Substitutions in a minibinder against a DUF3052 domain

A lone tryptophan sits among lysines, arginines and a strand bearing valines at the binding site of the target, a DUF3052 domain-containing protein from Actinomycetes. Every structure and binding effect described here was computed, and however reasonable it looks, none was measured.

Target sequence: MTDTDARARKLQLKPGSTLWIWPVGTATEHLAVSGFEGTDIDEADVAIIFAANQAEVDEVLAEHGDALAKTRVVWIVYAKGNKTDMNRDTLWVQLAEHGFKAVSQVSYSTTLSALRVRLLKDSERAPA

Starting 64-residue minibinder: SIYNMSDDEAMEYLFDLGEKDPELYARIDELLDEYMEKNRNSYDDGDEAYKYVILQLKREGLIQ

This is the structural model for those sequences.
Amino acid sequence: MTDTDARARKLQLKPGSTLWIWPVGTATEHLAVSGFEGTDIDEADVAIIFAANQAEVDEVLAEHGDALAKTRVVWIVYAKGNKTDMNRDTLWVQLAEHGFKAVSQVSYSTTLSALRVRLLKDSERAPA
Amino acid sequence: SIYNMSDDEAMEYLFDLGEKDPELYARIDELLDEYMEKNRNSYDDGDEAYKYVILQLKREGLIQ
């Protein structure tokens, strides 16, 4: 099994799964999950977001948040080690501002983490 | 044995369980969520959470 195959399994990509990758035009590096067909976000089994900074997380959730809320598996891939303006603590707050929640994480590579996110449940949004 | 599993093997095991059993999926999700909240300040990758969840499911009698 190659590192590419292992990464696909971590991201819950199975044979025949379709994926959506953001930003548009993210090309050869996402082929580390090769063997999976790209599709529109509305039809994707898995969405993978390669976010360079907080602004990009805001951008993708503002533009695609409604579709991402319905996608079964959504990953935000970000740099480890507090080397950008993002980390797990900042993402926790930022995601909540968009109505999303971080629910688990896996190592994407030696330098990148993949954070699984989903829409807040009604019980998590309801007034006390 | 769980101590012989890699983090990746534990992850795959749990995802396979959740596909077959929606109630287990929900409990796995809750346990991962709880782990994330308790450990969000950690600089580790969180890959060890999956073995923790397997142990918790066994303690709860939900898996063998």

Each design was built on, and compared with, the best so far, called the working design.

The first design combined Asp47→Arg and Tyr50→Asn in helix 3, and the modelled interaction became much weaker. Asp47 had formed a salt bridge with target Lys10, while Tyr50 lay against target Val106. The variant could not be placed reliably, so charge repulsion and lost packing are only likely causes.

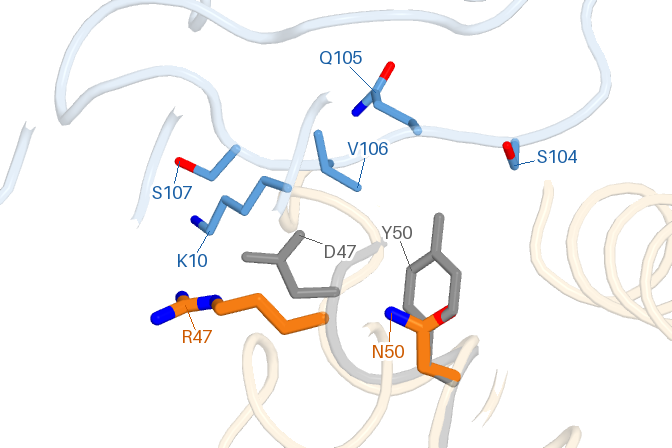
Asp47→Arg and Tyr50→Asn overlaid on the earlier pose, with old side chains gray, new ones orange and target residues, including Lys10 and Val106, blue. Each close-up shows one of several predicted models, with close polar atoms joined by dashes; the text goes by what most predictions agree on, which may be fewer bonds.

Asp33→Glu in helix 2, with Tyr50→Phe, made the modelled interaction much stronger. The longer acid kept a salt bridge to target Arg118, gave up one to Lys101 and reached Val103. Phe50 still met target Val106, without the hydrogen bond to the Gln105 backbone. Either change might explain the gain, and both were kept.

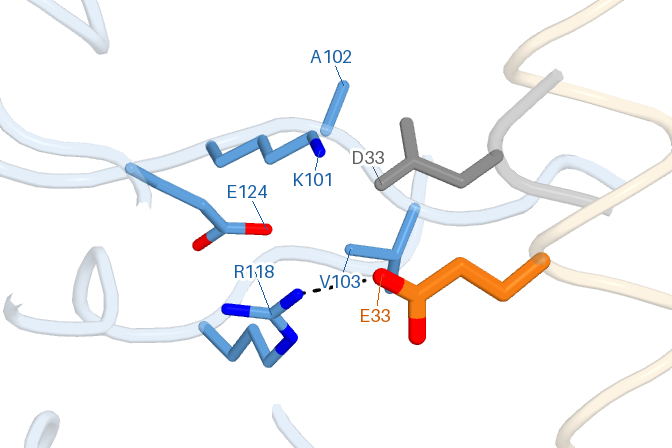
Asp33→Glu near target Lys101, Val103 and Arg118.

With Asp16→Gln in helix 1 and Asp29→Leu in helix 2, the modelled interaction weakened sharply. The acids had paired with target Arg9 and Arg116, respectively. Their neutral replacements could not offset those charges, which probably contributed.

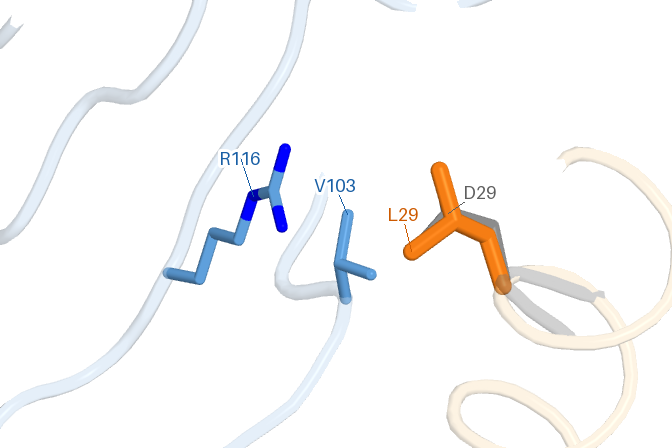
Asp29→Leu near target Val103 and Arg116, with the old binder overlaid on the new pose.

Phe15→Leu in helix 1 and Asp45→Ala in the loop after helix 2 gave a weaker modelled interaction. Leucine preserved the packing against target Arg9. Alanine kept a backbone hydrogen bond to target Gln105 but lost the Lys80 salt bridge and Ser107 contact, making it the likelier cause.

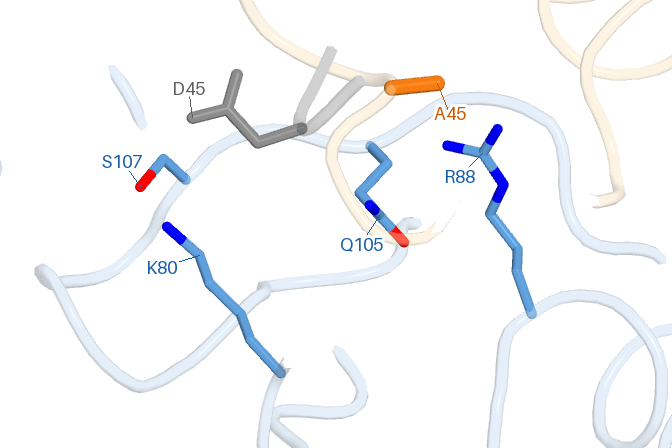
Asp45→Ala near target Lys80, Gln105 and Ser107.

The next design carried Glu12→Gln in helix 1, Asp29→Pro, Asp45→Glu and Asp47→Asn, and its modelled interaction was weaker. The aspartates' salt bridges to target Arg116, Lys80 and Lys10 disappeared. Glu45 retained its charge, so side-chain length may matter there, and proline may also have strained helix 2.

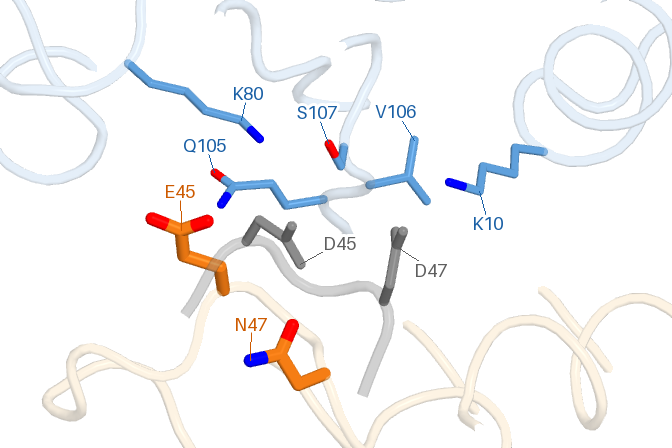
Asp45→Glu and Asp47→Asn near target Lys10 and Lys80.

Met36→Phe, alone in helix 2, strengthened the modelled interaction. Methionine had rested on target Val103, Ser104 and Gln105, and the ring extended that coverage to Arg88, Ala102 and Leu115. A broad, rigid side chain apparently fitted this strand surface better. Phe36 joined the working design.

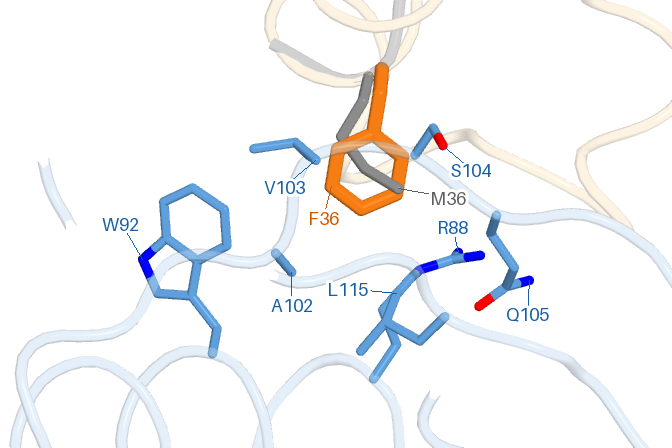
Met36→Phe near target Arg88, Ala102, Val103 and Leu115.

Together, Asp16→Glu, Glu33→Asp, Phe36→Ala and Lys38→Glu left the modelled interaction far weaker, with no dependable placement of the binder. Lys38, in helix 2, had lacked a regular partner. Removing the Phe36 ring and shortening Glu33, both previously against target Val103, is a plausible explanation.

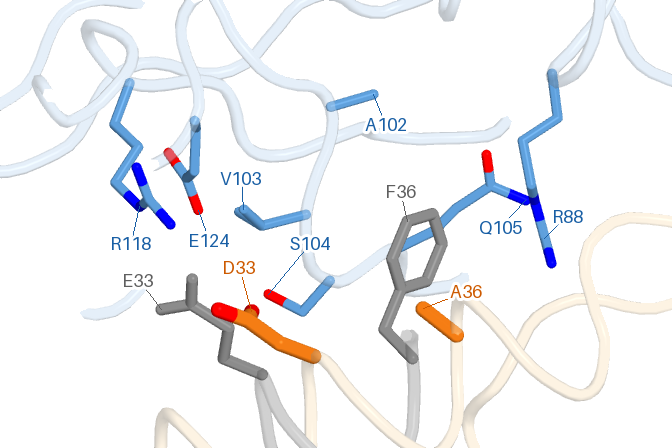
Phe36→Ala and Glu33→Asp with target Arg88, Val103 and Arg118.

Asp29→Gln and the loop substitution Ser42→Lys weakened the modelled interaction. Glutamine still hydrogen-bonded to target Gln12, but the salt bridge to Arg116 became a hydrogen bond. Neither residue at binder position 42 held a steady contact, which points toward the lost charge.

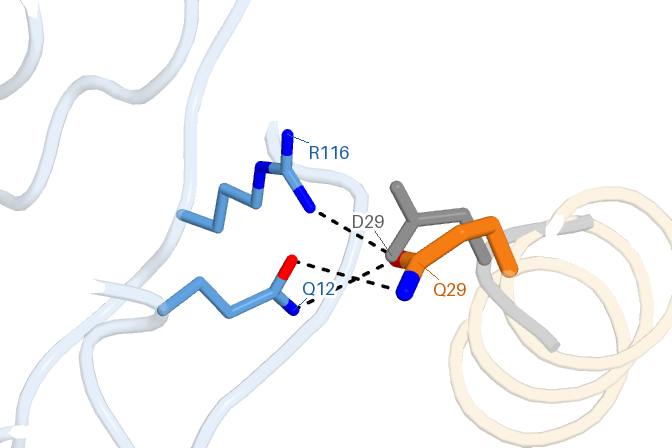
Asp29→Gln near target Gln12 and Arg116.

After Asp16→Lys and, in helix 2, Glu37→Phe, the modelled interaction was weaker. Salt bridges to target Arg9 and Lys101 were lost, and neither new side chain found a lasting partner. These basic sites seem to prefer acids opposite them.

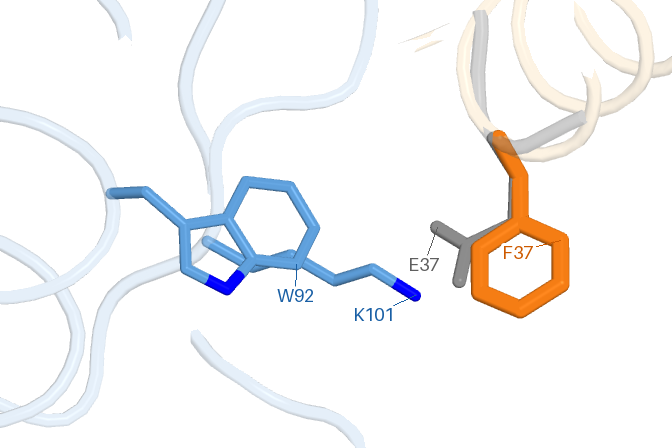
Glu37→Phe near target Trp92 and Lys101.

The loop substitution Arg40→Phe greatly weakened the modelled interaction. Arginine had lain against Trp92, the site's tryptophan. Phenylalanine touched both target Trp92 and Arg88, but binder Asp44 lost its backbone hydrogen bond to Arg88. The added packing may have come at the expense of loop geometry.

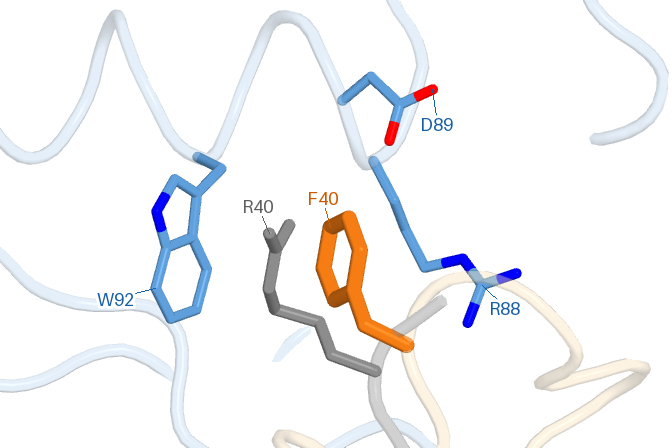
Arg40→Phe near target Arg88, Asp89 and Trp92.

At the loop's end, Gly46→Ser produced a much weaker modelled interaction. Glycine had only grazed target Gln105, yet replacing it also cost binder Tyr43 its contacts there. Glycine permits backbone angles that other residues resist, and the turn into helix 3 may need them.

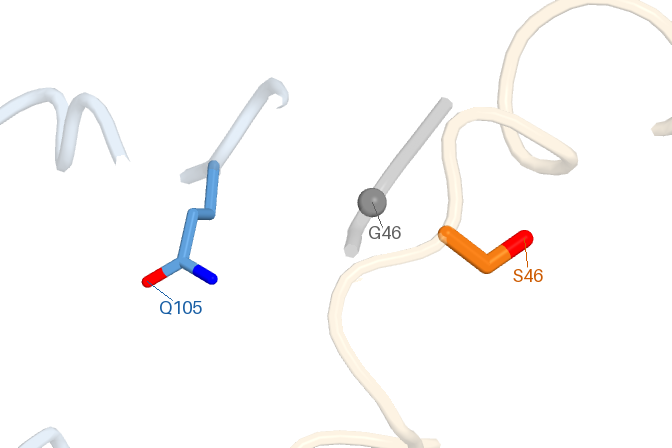
Gly46→Ser near target Gln105.

Met11→Ala and Glu19→Asp in helix 1, with Asn41→His and Ser42→Lys in the loop, yielded a stronger modelled interaction. Alanine surrendered packing against target Ala6, Arg9 and Lys10, while Asp19 turned a glancing contact with target Arg9 into a salt bridge. His41 and Lys42 stayed peripheral. No single substitution can be credited, and all four entered the working design.

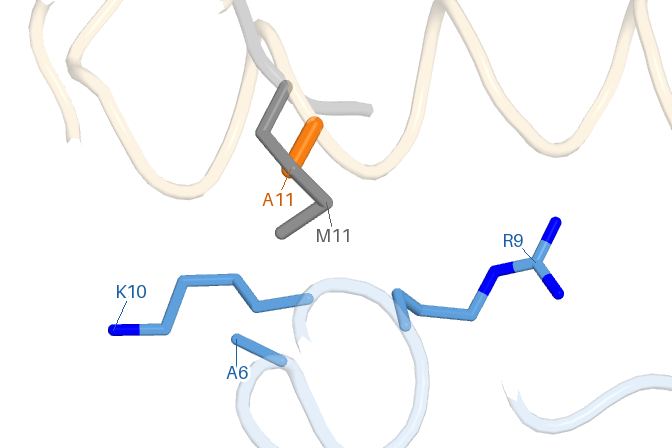
Met11→Ala near target Ala6, Arg9 and Lys10.

A design with Asp29→Lys, Arg40→Trp, His41→Tyr and Asp45→Tyr had a far weaker modelled interaction. It lost the salt bridges from position 29 to target Arg116 and from position 45 to target Lys80, plus position 40's packing on target Trp92. Setting lysine beside target arginines probably added repulsion.

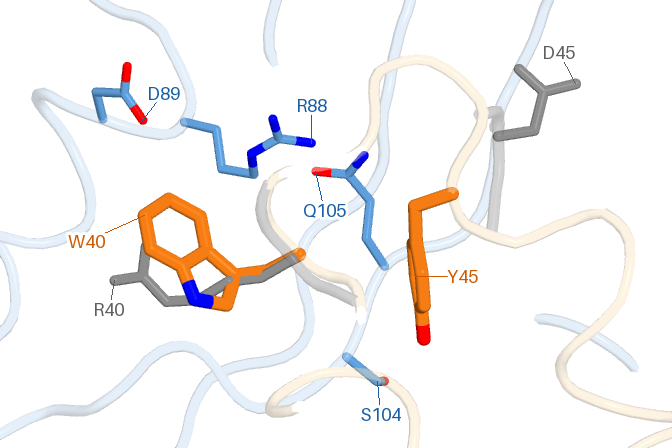
Asp45→Tyr and Arg40→Trp near target Arg88 and Gln105, with the old binder overlaid on the new pose.

Glu12→Arg with Phe50→Ile weakened the modelled interaction substantially. Phe50 had packed against target Lys10 and Val106, whereas the smaller, branched isoleucine merely brushed Lys10. Arg12 made only faint contacts and brought positive charge near target Arg9, so both changes may have hurt.

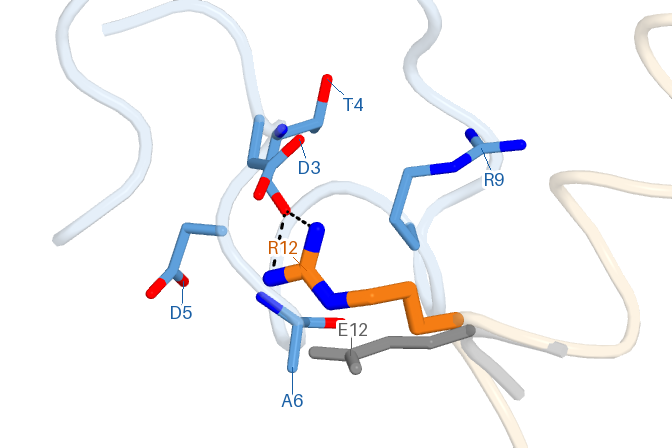
Glu12→Arg near target Asp3, Asp5, Ala6 and Arg9.

Lys42→Arg left the modelled interaction essentially unchanged. Both basic side chains only skimmed target Arg88, consistent with a peripheral position. The working design kept lysine.

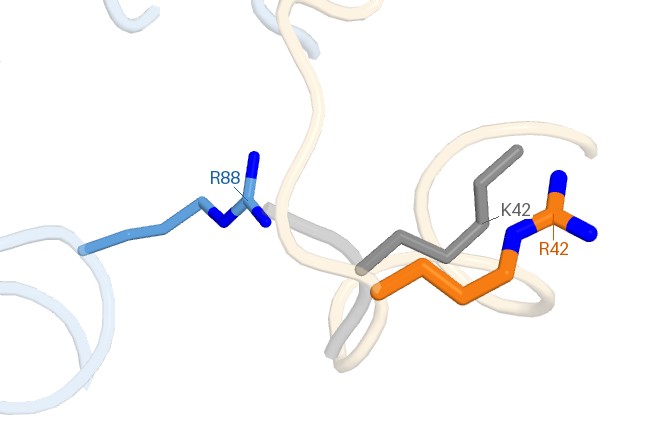
Lys42→Arg near target Arg88.

In helix 2, Leu32→Glu made the modelled interaction much weaker. Both residues lightly touched target Gln12, Val103 and Ser104, and glutamate also approached Arg116, so direct contacts explain little. Binder Asp29 and Asp45 lost hydrogen bonds to the target, suggesting that the charge disturbed the wider fit.

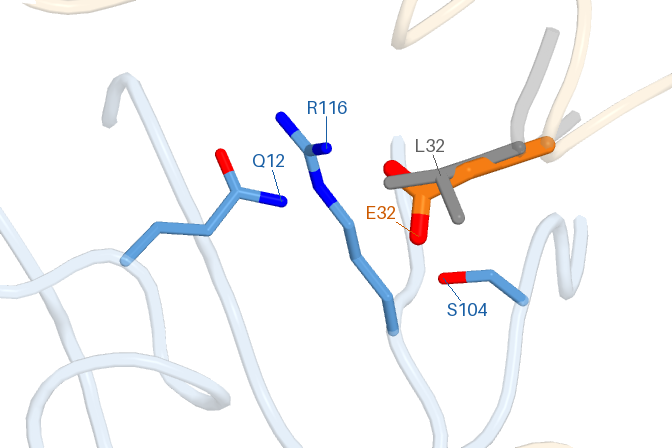
Leu32→Glu near target Gln12, Ser104 and Arg116.

Combining Glu12→Asp, Arg40→Tyr, His41→Asp and Phe50→Tyr gave a weaker modelled interaction. Tyr40 stayed against target Trp92 and added hydrogen bonds to Arg88 and Asp89. However, position 50 lost its packing on target Val106, and binder Asp44, Asp45 and Asp47 lost backbone-mediated hydrogen bonds, perhaps outweighing those gains.

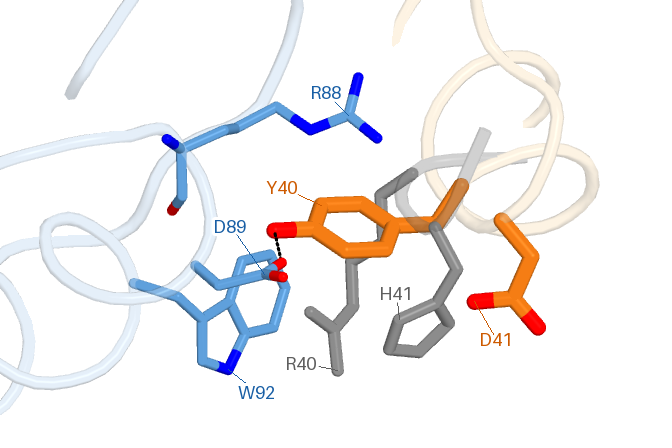
Arg40→Tyr and His41→Asp near target Arg88, Asp89 and Trp92.

Tyr43→Glu, in the loop, made no appreciable difference to the modelled interaction. Either side chain had only marginal contact with target Arg88, which may explain the tolerance. Tyrosine was retained.

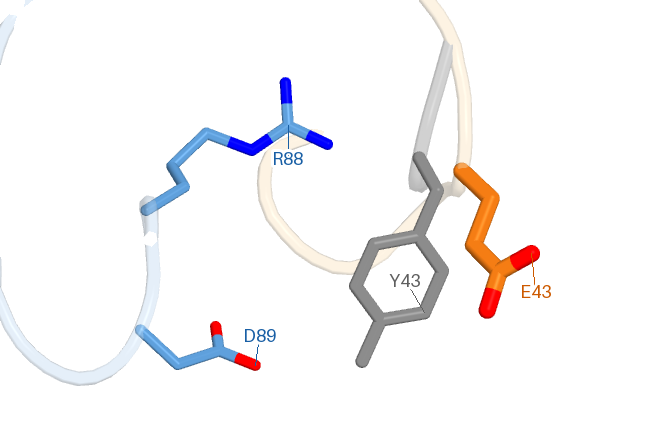
Tyr43→Glu near target Arg88 and Asp89.

The best design overall thus carried Met11→Ala, Glu19→Asp, Asp33→Glu, Met36→Phe, Asn41→His, Ser42→Lys and Tyr50→Phe. Its interface was confidently predicted, and its modelled interaction was much stronger than that of the starting design.

Final sequence: SIYNMSDDEAAEYLFDLGDKDPELYARIDELLEEYFEKNRHKYDDGDEAFKYVILQLKREGLIQ

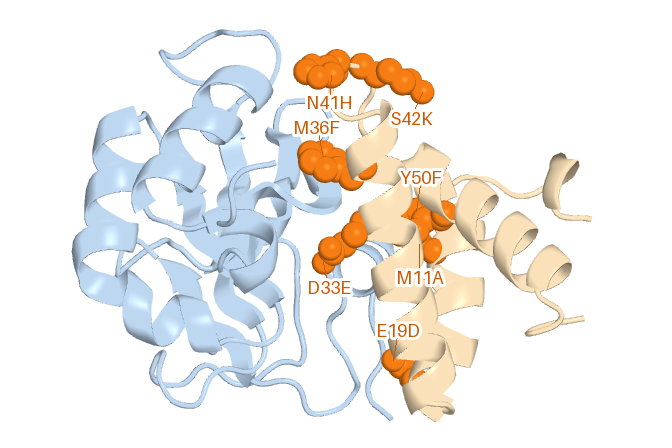
The final complex, with the target pale blue, the binder pale orange and side chains that differ from the start as orange spheres.

The predictions favor a binder that meets this target's basic residues with acids: Asp8 and Asp47 for target Lys10, Asp16 and Asp19 for Arg9, Asp29 for Arg116, Glu33 for Arg118, Glu37 for Lys101 and Asp45 for Lys80. They also favor binder Phe36 over the target strand around Val103, and Phe50 against target Lys10 and Val106. Of these choices, only Phe36 was tested alone.

In the binder's loop, the predictions favor Arg40 against target Trp92, glycine at position 46, and intact backbone hydrogen bonds to target Arg88 and Gln105, while positions 42 and 43 allow some variation. They argue against aromatic residues at binder position 40, an acid at 32, smaller side chains at 36 and 50, and neutralizing or reversing the paired acids.